# Nanobody substitutions against LAMTOR4

The target is Ragulator complex protein LAMTOR4.

Target sequence: MTAAALTAGLERIPDQLGYLVISEDGVLASAGELENDEHTAGVIMQMVRTACRFRLSGSSDAPFKRMSVILEDFVYAVTVSGHKVFVVKRHNNQHDPISV

Starting nanobody, numbered sequentially along the chain: EVQLVESGGGLVQPGGSLRLSCAASGRTSSINWMAWYRQAPGKGRELVAGILTSGVKIYADSVKGRFTISRDNAKNTLYLQMNSLRPEDTAVYYCAAAQLNPGVPVFSRSIPDFYWGQGTLVTVSS

Co-folded model of the target and the binder:
């Protein structure tokens, strides 16, 4: 499995600040502001395991999880596909829809 | 050792709003993750939204922009404001709490123990 095959679609995303491709064994690819950021990868992977707890054990083609991790200035768009987690860092251009 | 009590579920028309609450009690000092999960009839339990004590929030893309998670750390109470409700949001909503240790080791395969509430039913129907 080549790094180019894993990252081709990610590099085409406009306005991305960086990306990670993560497996259970570590970071397979990284770029931009997330280049070599194993700490962020570890945090996101723990959150993904928590989020997908009830669906990761299935062997069927269950719907993949797409989720957003919201920080004040940034959003991580996270896609779980197969045994890999794809993370794209983007600017947070909006606040939560309800402030109370 | 940690008890979670949900409230705020009910019947609401499409486009309406509900606010869910989850009060945590017991030995809560080590809890750094709280979240809402939901389970619709015939489906698995899925994350709706979660929050770390640091303020980092996570949303399923299906609810982003409509739902807002928040936490009152002084009261150990988790909230979910649900706006623009749709029939597909119909589910039993569960509050969950855990201690996550993401920084040591980075790729630990251990699964933290979760505490769960009994759930609150949300029905979105005309």
């Amino acid at each position: 499995m080549t790094a180019a095959a894993l990252t081709a679609g990610l590099e085409r995303i406009p306005d991305q600040l960086g990306y990670l491709v993560i497996s259970e064994d570590g970071v397979l690819a990284s770029a931009g502001e997330l280049e070599n950021d194993e700490h962020t990868a570890g945090v996101i992977m723990q959150m993904v395991r928590t989020a997908c707890r009830f669906r990761l054990s299935g062997s069927s083609d269950a719907p993949f999880k797409r989720m957003s991790v919201i920080l004040e200035d940034f959003v991580y768009a996270v896609t779980v596909s197969g045994h890999k987690v794809f993370v794209v860092k983007r600017h947070n251009n909006q606040h939560d829809p309800i402030s109370v | 050792e940690v008890q979670l009590v949900e409230s705020g579920g009910g019947l609401v028309q499409p486009g309406g709003s509900l606010r869910l609450s989850c009060a945590a009690s017991g030995r809560t000092s080590s809890i750094n993750w709280m979240a809402w999960y939901r389970q619709a009839p015939g489906k698995g339990r899925e994350l709706v939204a979660g929050i770390l004590t640091s303020g980092v929030k996570i949303y399923a893309d299906s609810v982003k922009g409509r739902f807002t998670i928040s936490r009152d750390n002084a009261k150990n109470t988790l909230y979910l404001q649900m706006n623009s409700l749709r029939p597909e949001d119909t589910a039993v909503y569960y509050c969950a709490a855990a201690q996550l240790n993401p920084g040591v080791p980075v790729f630990s395969r251990s699964i933290p123990d979760f505490y769960w509430g009994q759930g609150t039913l949300v029905t979105v129907s005309s």

All structures and binding outcomes here are computed predictions, not experimental measurements.

## Step 1: F107R

What happens when arginine replaces phenylalanine in the binder's CDR3 loop?

Result: The prediction is about level, so the starting design stays. F107 lies against target I22 and G26, whereas R107 rests on target D25. Binder V106 takes over the I22 and G26 contacts, which may make up for the missing ring.

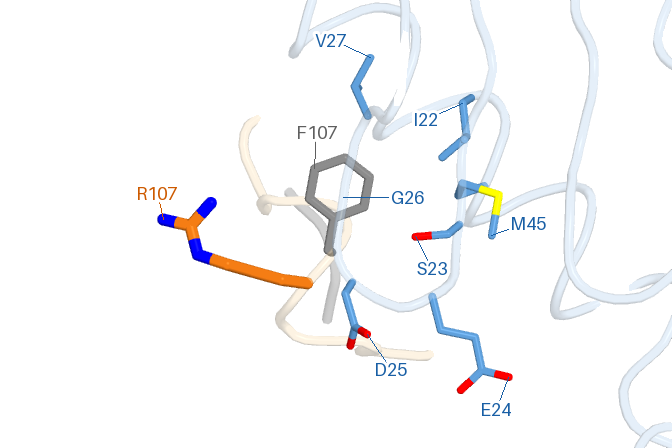
F107R near target I22, D25 and G26, with the old side chain gray, the new one orange and target residues blue. Dashes in these pictures mark polar contacts in a single prediction; the text follows the consensus of the predictions, so the two can differ.

## Step 2: I58F

How does an aromatic ring fare at CDR2 position 58?

Result: It underperforms the starting design in silico and is dropped. I58 touches target M47 on a helix and M67 and V69 on a strand. The variant cannot be placed reliably, so a poor fit of the rigid ring among these residues is only a possible explanation.

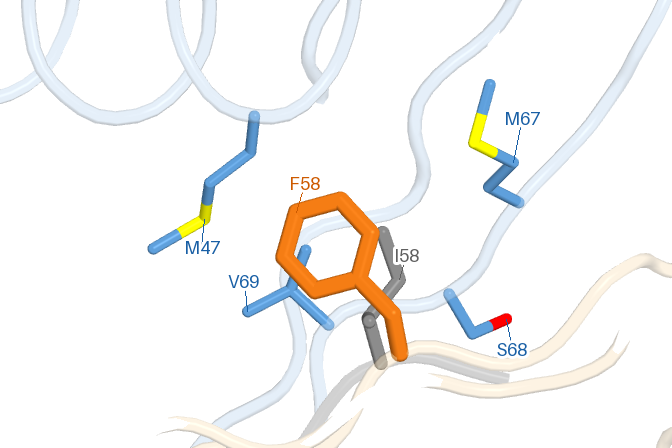
I58F with target M47, M67, S68 and V69.

## Step 3: P112E

Does exchanging a CDR3 proline for glutamate matter?

Result: The computed outcome hardly moves, and proline stays. P112 only grazes target Q46, and E112 finds no lasting partner. The hydrogen bond from binder S108 to target R49 and the salt bridge from binder R109 to target E24 disappear at no evident cost.

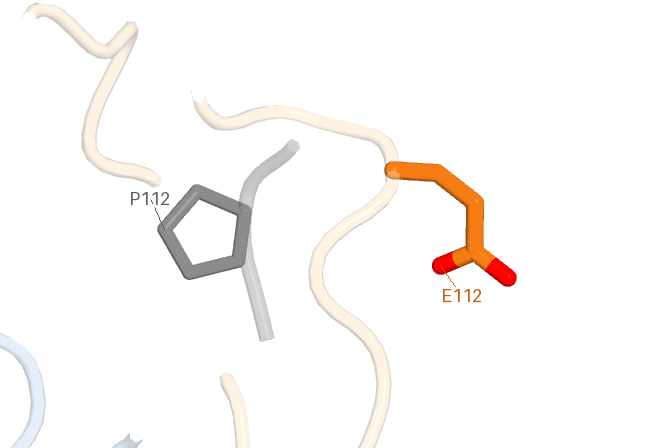
P112E, with the old binder laid onto the new pose and no target residue close enough to draw.

## Step 4: K57Y

What does tyrosine do in place of lysine in CDR2?

Result: The two are comparable by the score, so K57 remains. Its salt bridge to target D96 gives way to tyrosine packing against target I98, perhaps an even trade. Both residues make the same backbone hydrogen bond with target I70.

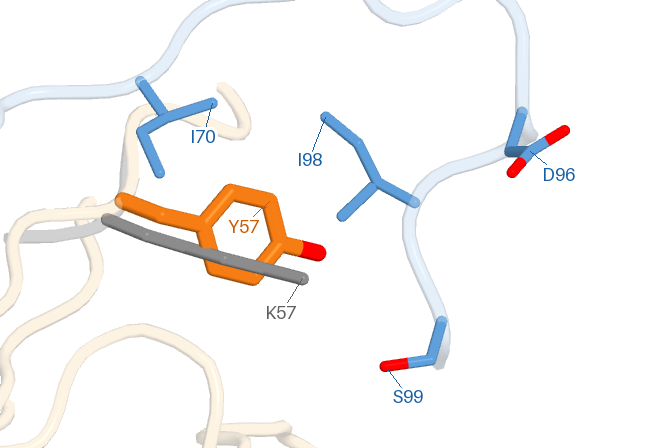
K57Y beside target I70, D96 and I98.

## Step 5: I58M

How does methionine compare with isoleucine at binder position 58?

Result: I58M is predicted to stabilize the complex and gives the best design so far. M58 meets the same target residues, M47, M67 and V69, while binder L52 loses its contact with M47. An unbranched, flexible side chain may settle into this hydrophobic patch more easily than branched isoleucine or rigid phenylalanine.

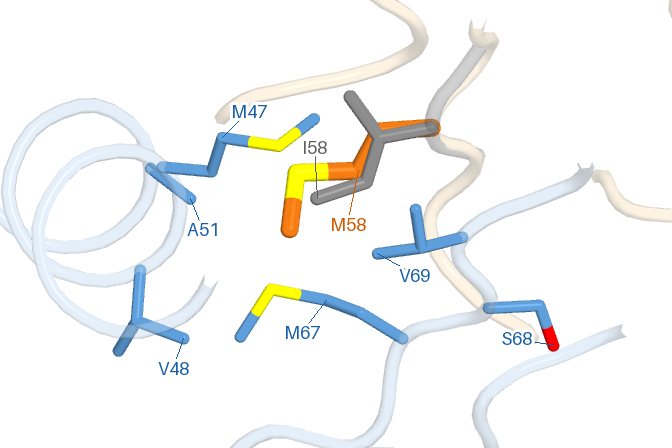
I58M among target M47, A51, M67 and V69.

## Step 6: F114L

What follows from replacing phenylalanine with leucine late in CDR3?

Result: F114L comes out ahead in the prediction and is carried forward with M58. Both side chains sit against T50 on the target helix, and no other contact changes. The smaller leucine may fit more comfortably, but the contacts do not explain the gain.

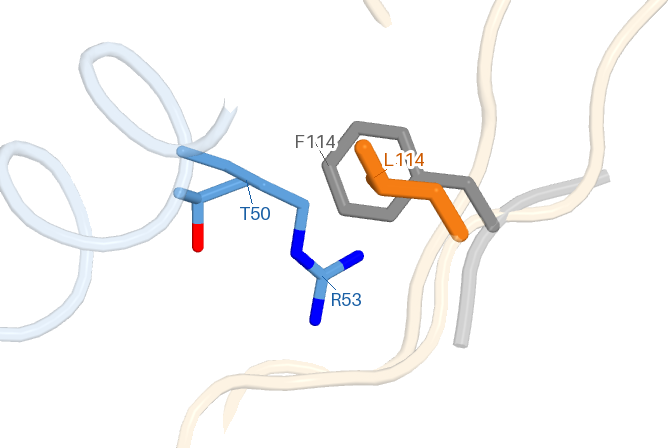
F114L next to target T50 and R53.

## Step 7: S110W

Does a much larger residue at CDR3 position 110 change anything?

Result: It ties in silico with the best design so far and is not kept. S110 skims target R49, while W110 leans on target Q46. Binder V106 gains contact with target I22, but binder W116 leaves target F54, so the changes may cancel.

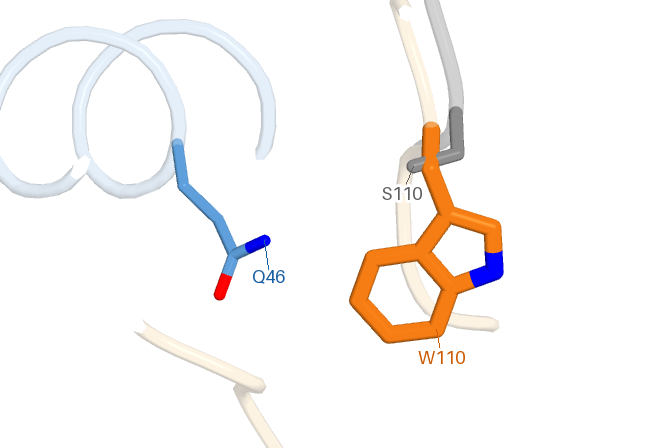
S110W beside target Q46.

## Step 8: M58I + I111S

What if isoleucine returns to position 58 while CDR3 residue 111 becomes serine?

Result: The pair is expected to hurt and is set aside. I58 keeps methionine's partners, but S111 scarcely reaches target R49 and R53, against which I111 packs. New contacts between binder Y37 and target T50 do not make up the difference. Step 5 suggests that M58I could explain the decline alone, leaving the cost of I111S uncertain.

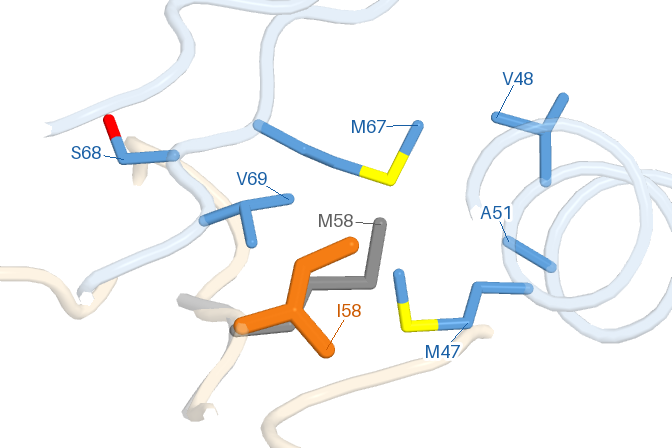
M58I with target M47, M67 and V69.

## Step 9: W33L

How does leucine fare in place of the CDR1 tryptophan?

Result: W33L is predicted to destabilize the complex greatly, so W33 stays. Tryptophan spans M47 and T50 on the target helix, whereas leucine only brushes T50. Binder M58 and D61 also lose contact with target M67, and D61 loses a hydrogen bond to target S68. The broad ring may both cover the helix and help seat the binder against the neighboring strand.

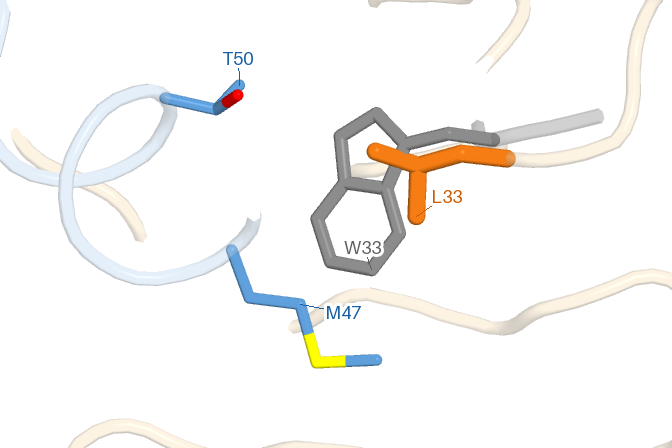
W33L near target M47 and T50.

## Step 10: M58I + D113T

What happens when M58I is paired with threonine at CDR3 position 113?

Result: This variant is inferior by the score, and neither substitution is kept. D113 has only marginal contact with target R53, and T113 has no consistent partner. I58 again touches target M47, M67 and V69. Given step 5, losing methionine is the likelier cause, though D113T is not tested alone.

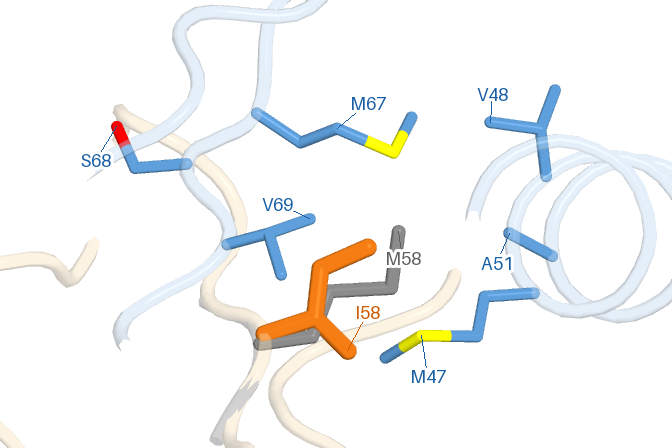
M58I amid target M47, V48, M67 and V69.

## Step 11: L100Y + P112G

How does CDR3 respond to tyrosine at 100 and glycine at 112?

Result: The design falls far behind in the prediction and is discarded. Y100 contacts target Q46 as leucine does, but G112 lacks proline's packing against Q46 and its backbone hydrogen bond to target R53. Binder N101 loses its hydrogen bond to Q46, and binder V106 leaves target G26 and A41. The bulky ring, the flexible glycine or both may unsettle the loop.

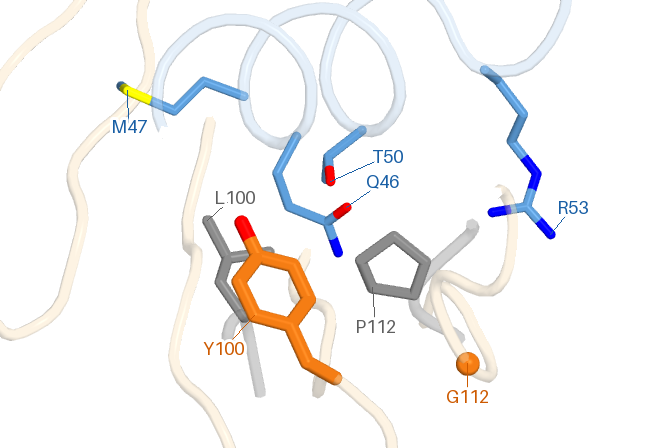
L100Y + P112G with target Q46, M47, T50 and R53.

## Step 12: R109Y

What is the effect of trading a CDR3 arginine for tyrosine?

Result: Predicted binding is essentially unchanged, and R109 is retained. Its salt bridges to target E24 and D25 vanish, and Y109 merely grazes target R49. Charge pairs on a loop often contribute little because water competes for them, and new contacts from binder Y37 to target T50 may also compensate.

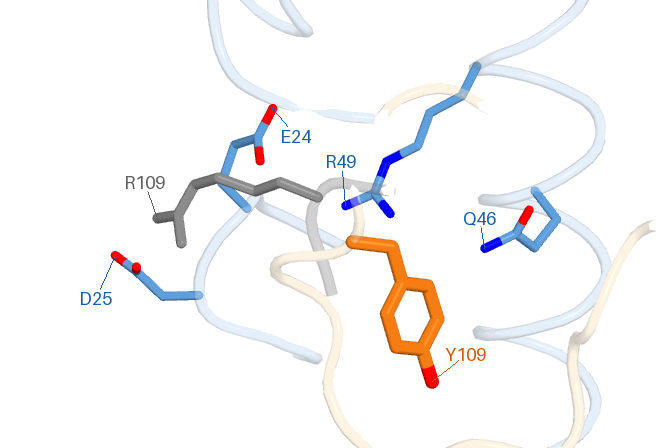
R109Y near target E24, D25 and R49.

## Step 13: Y59W + L100F

What do larger side chains at CDR2 position 59 and CDR3 position 100 bring?

Result: Together they underperform by a wide margin in silico and are dropped. W59 keeps tyrosine's backbone bond to target S68 and contact with I70, and adds target I98. F100 reaches target V43 and M47 as well as Q46. Binder K64, however, loses its hold on S68, so added packing is not the whole story. Neither substitution is isolated, but an aromatic residue at 100 also features in the steep decline of step 11.

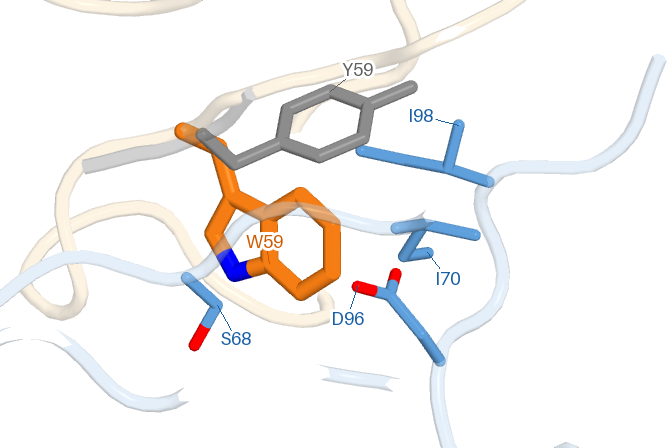
Y59W beside target S68, I70 and I98.

## Step 14: F107G

Does removing the side chain at CDR3 position 107 make a difference?

Result: It is expected neither to help nor to hurt, and is not adopted. In the best design so far, F107 only skims target E24, D25, G26 and R49, and glycine is similarly detached. As in step 1, the ring appears dispensable.

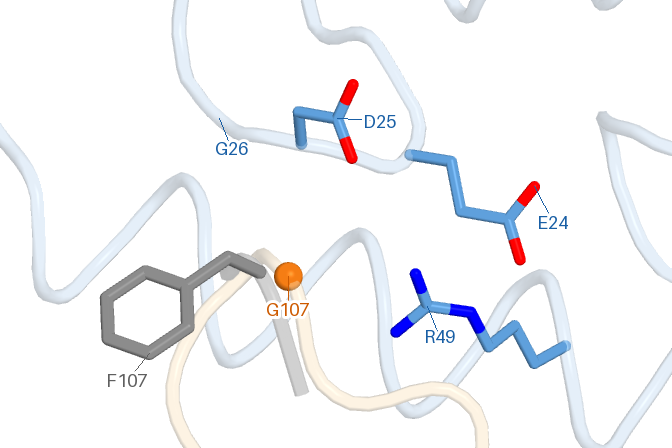
F107G with target E24, D25, G26 and R49.

## Step 15: P102L + F107S

How do leucine at 102 and serine at 107 perform together in CDR3?

Result: The pair outperforms the best design so far in silico, and both are carried forward. P102 hardly reaches the target helix, whereas L102 packs against its V43. S107 stays at the fringe of target E24 and D25. Binder L52 and L100 gain contact with target M47, and binder D61 forms a salt bridge with target R66, though binder R109 loses its bridge to E24. Since other substitutions at 107 are neutral, leucine is the more plausible contributor, but it is not tested alone.

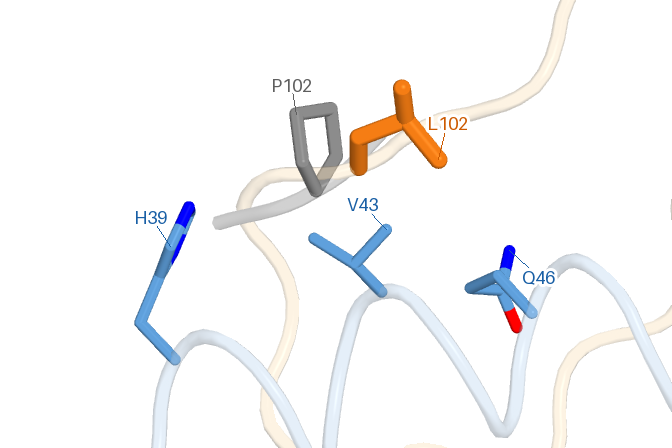
P102L near target H39, V43 and Q46.

## Step 16: L52P + K57A

What happens with proline at 52 and alanine at 57 in CDR2?

Result: The combination is far inferior by the score and is not kept. P52 loses most of leucine's contact with target M47, while A57 preserves the backbone bond to target I70. In CDR3, L100 leaves M47, and N101 and V104 lose contacts with target Q46. Proline may distort CDR2, and step 4 shows that lysine at 57 is replaceable, but a cost from alanine cannot be excluded.

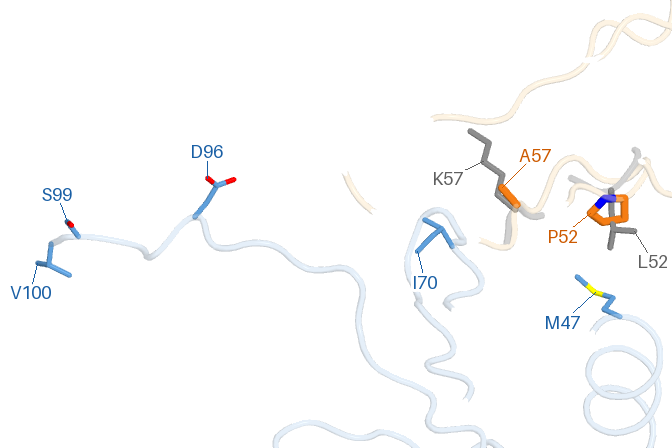
L52P + K57A with target M47, I70 and D96.

## Step 17: S107R

How does arginine compare with serine at binder position 107?

Result: The prediction barely separates them, so S107 stays. Serine just brushes target E24 and D25, while arginine lies against D25 without forming a salt bridge. Binder R109 gains contact with E24 but loses its backbone hydrogen bond to target R55. Extra positive charge near this acidic loop seems to offer little.

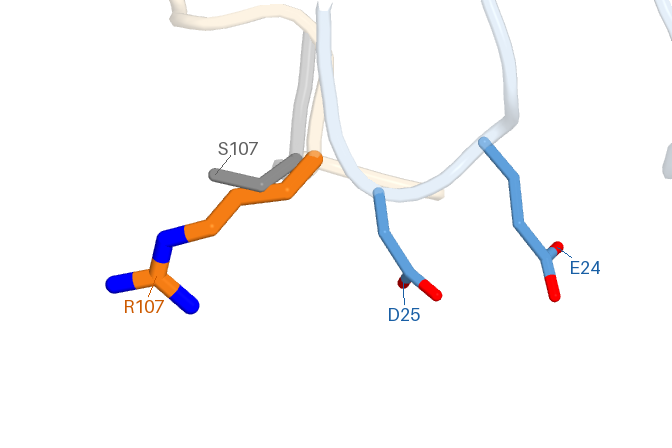
S107R beside target E24 and D25.

## Step 18: V104A + S107G

What comes of trimming two CDR3 side chains?

Result: The variant draws level in silico and is not adopted. A104 still touches target Q46, and G107, like serine, makes only glancing contact. Binder S108 gains a backbone hydrogen bond to target R49, while those from binder N101 to Q46 and binder R109 to target R55 are lost. The trimmed atoms appear to matter little.

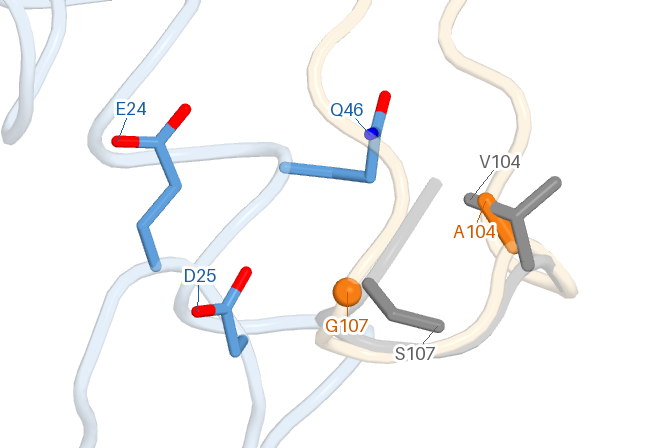
V104A + S107G near target E24, D25 and Q46.

## Step 19: I111E

How does a negative charge fare at CDR3 position 111?

Result: No clear change in stability is predicted, and I111 remains. Isoleucine rests on target R49 and F54. Glutamate gives up F54 but keeps R49 and adds a salt bridge to it, while binder L100 loses contact with target M47 and T50. The new charge pair may roughly offset the lost packing.

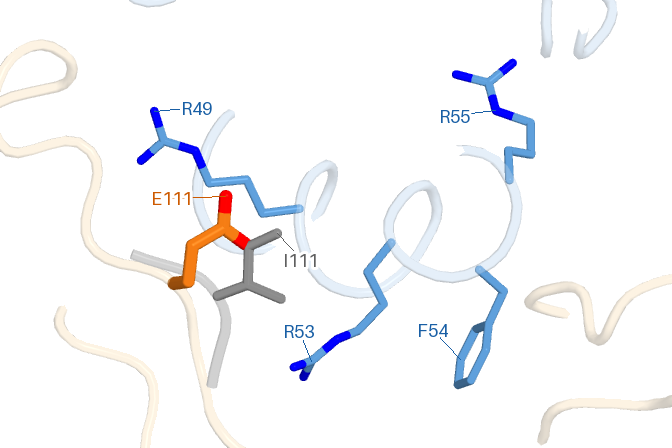
I111E with target R49, R53, F54 and R55.

## The overall best design: I58M + P102L + F107S + F114L

The design from step 15 is the overall best. It comes out far ahead of the start in the prediction, and its interface is modelled with confidence.

Final sequence: EVQLVESGGGLVQPGGSLRLSCAASGRTSSINWMAWYRQAPGKGRELVAGILTSGVKMYADSVKGRFTISRDNAKNTLYLQMNSLRPEDTAVYYCAAAQLNLGVPVSSRSIPDLYWGQGTLVTVSS

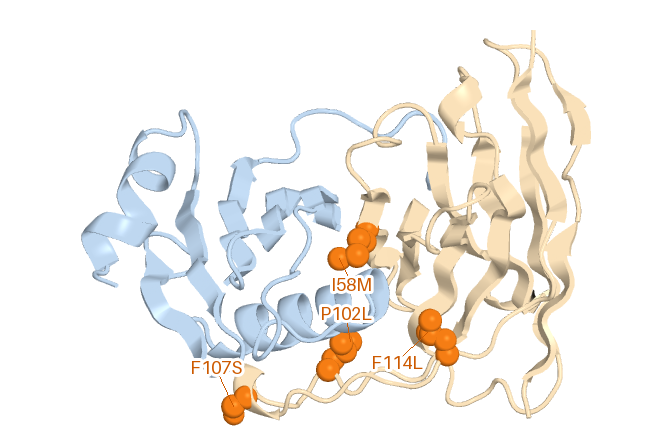
The whole final complex, with the target pale blue, the binder pale orange and the side chains of I58M, P102L, F107S and F114L as orange spheres.

## What LAMTOR4 wants from a binder

The predictions favor a binder that pairs with the target's strand and covers the adjacent helix with hydrophobic side chains. Binder K57, Y59 and D61 make backbone hydrogen bonds with target I70, S68 and R66, respectively. Between strand and helix, binder position 58 does best with flexible methionine, ahead of isoleucine and then phenylalanine.

Along the helix, the predictions favor a broad tryptophan at binder position 33 and leucine over phenylalanine at 114. The best design also places leucines at 52, 100 and 102, covering target V43, M47 and T50, although the evidence for these comes from paired substitutions.

Binder positions 107, 109 and 110 tolerate very different side chains, and adding or removing a salt bridge at 57, 109 or 111 changes little. The predictions argue most directly against shrinking W33 to leucine or putting phenylalanine at 58. With less certainty about the individual cause, they also disfavor combinations that put an aromatic residue at 100, tryptophan at 59, glycine at 112, or proline at 52 with alanine at 57.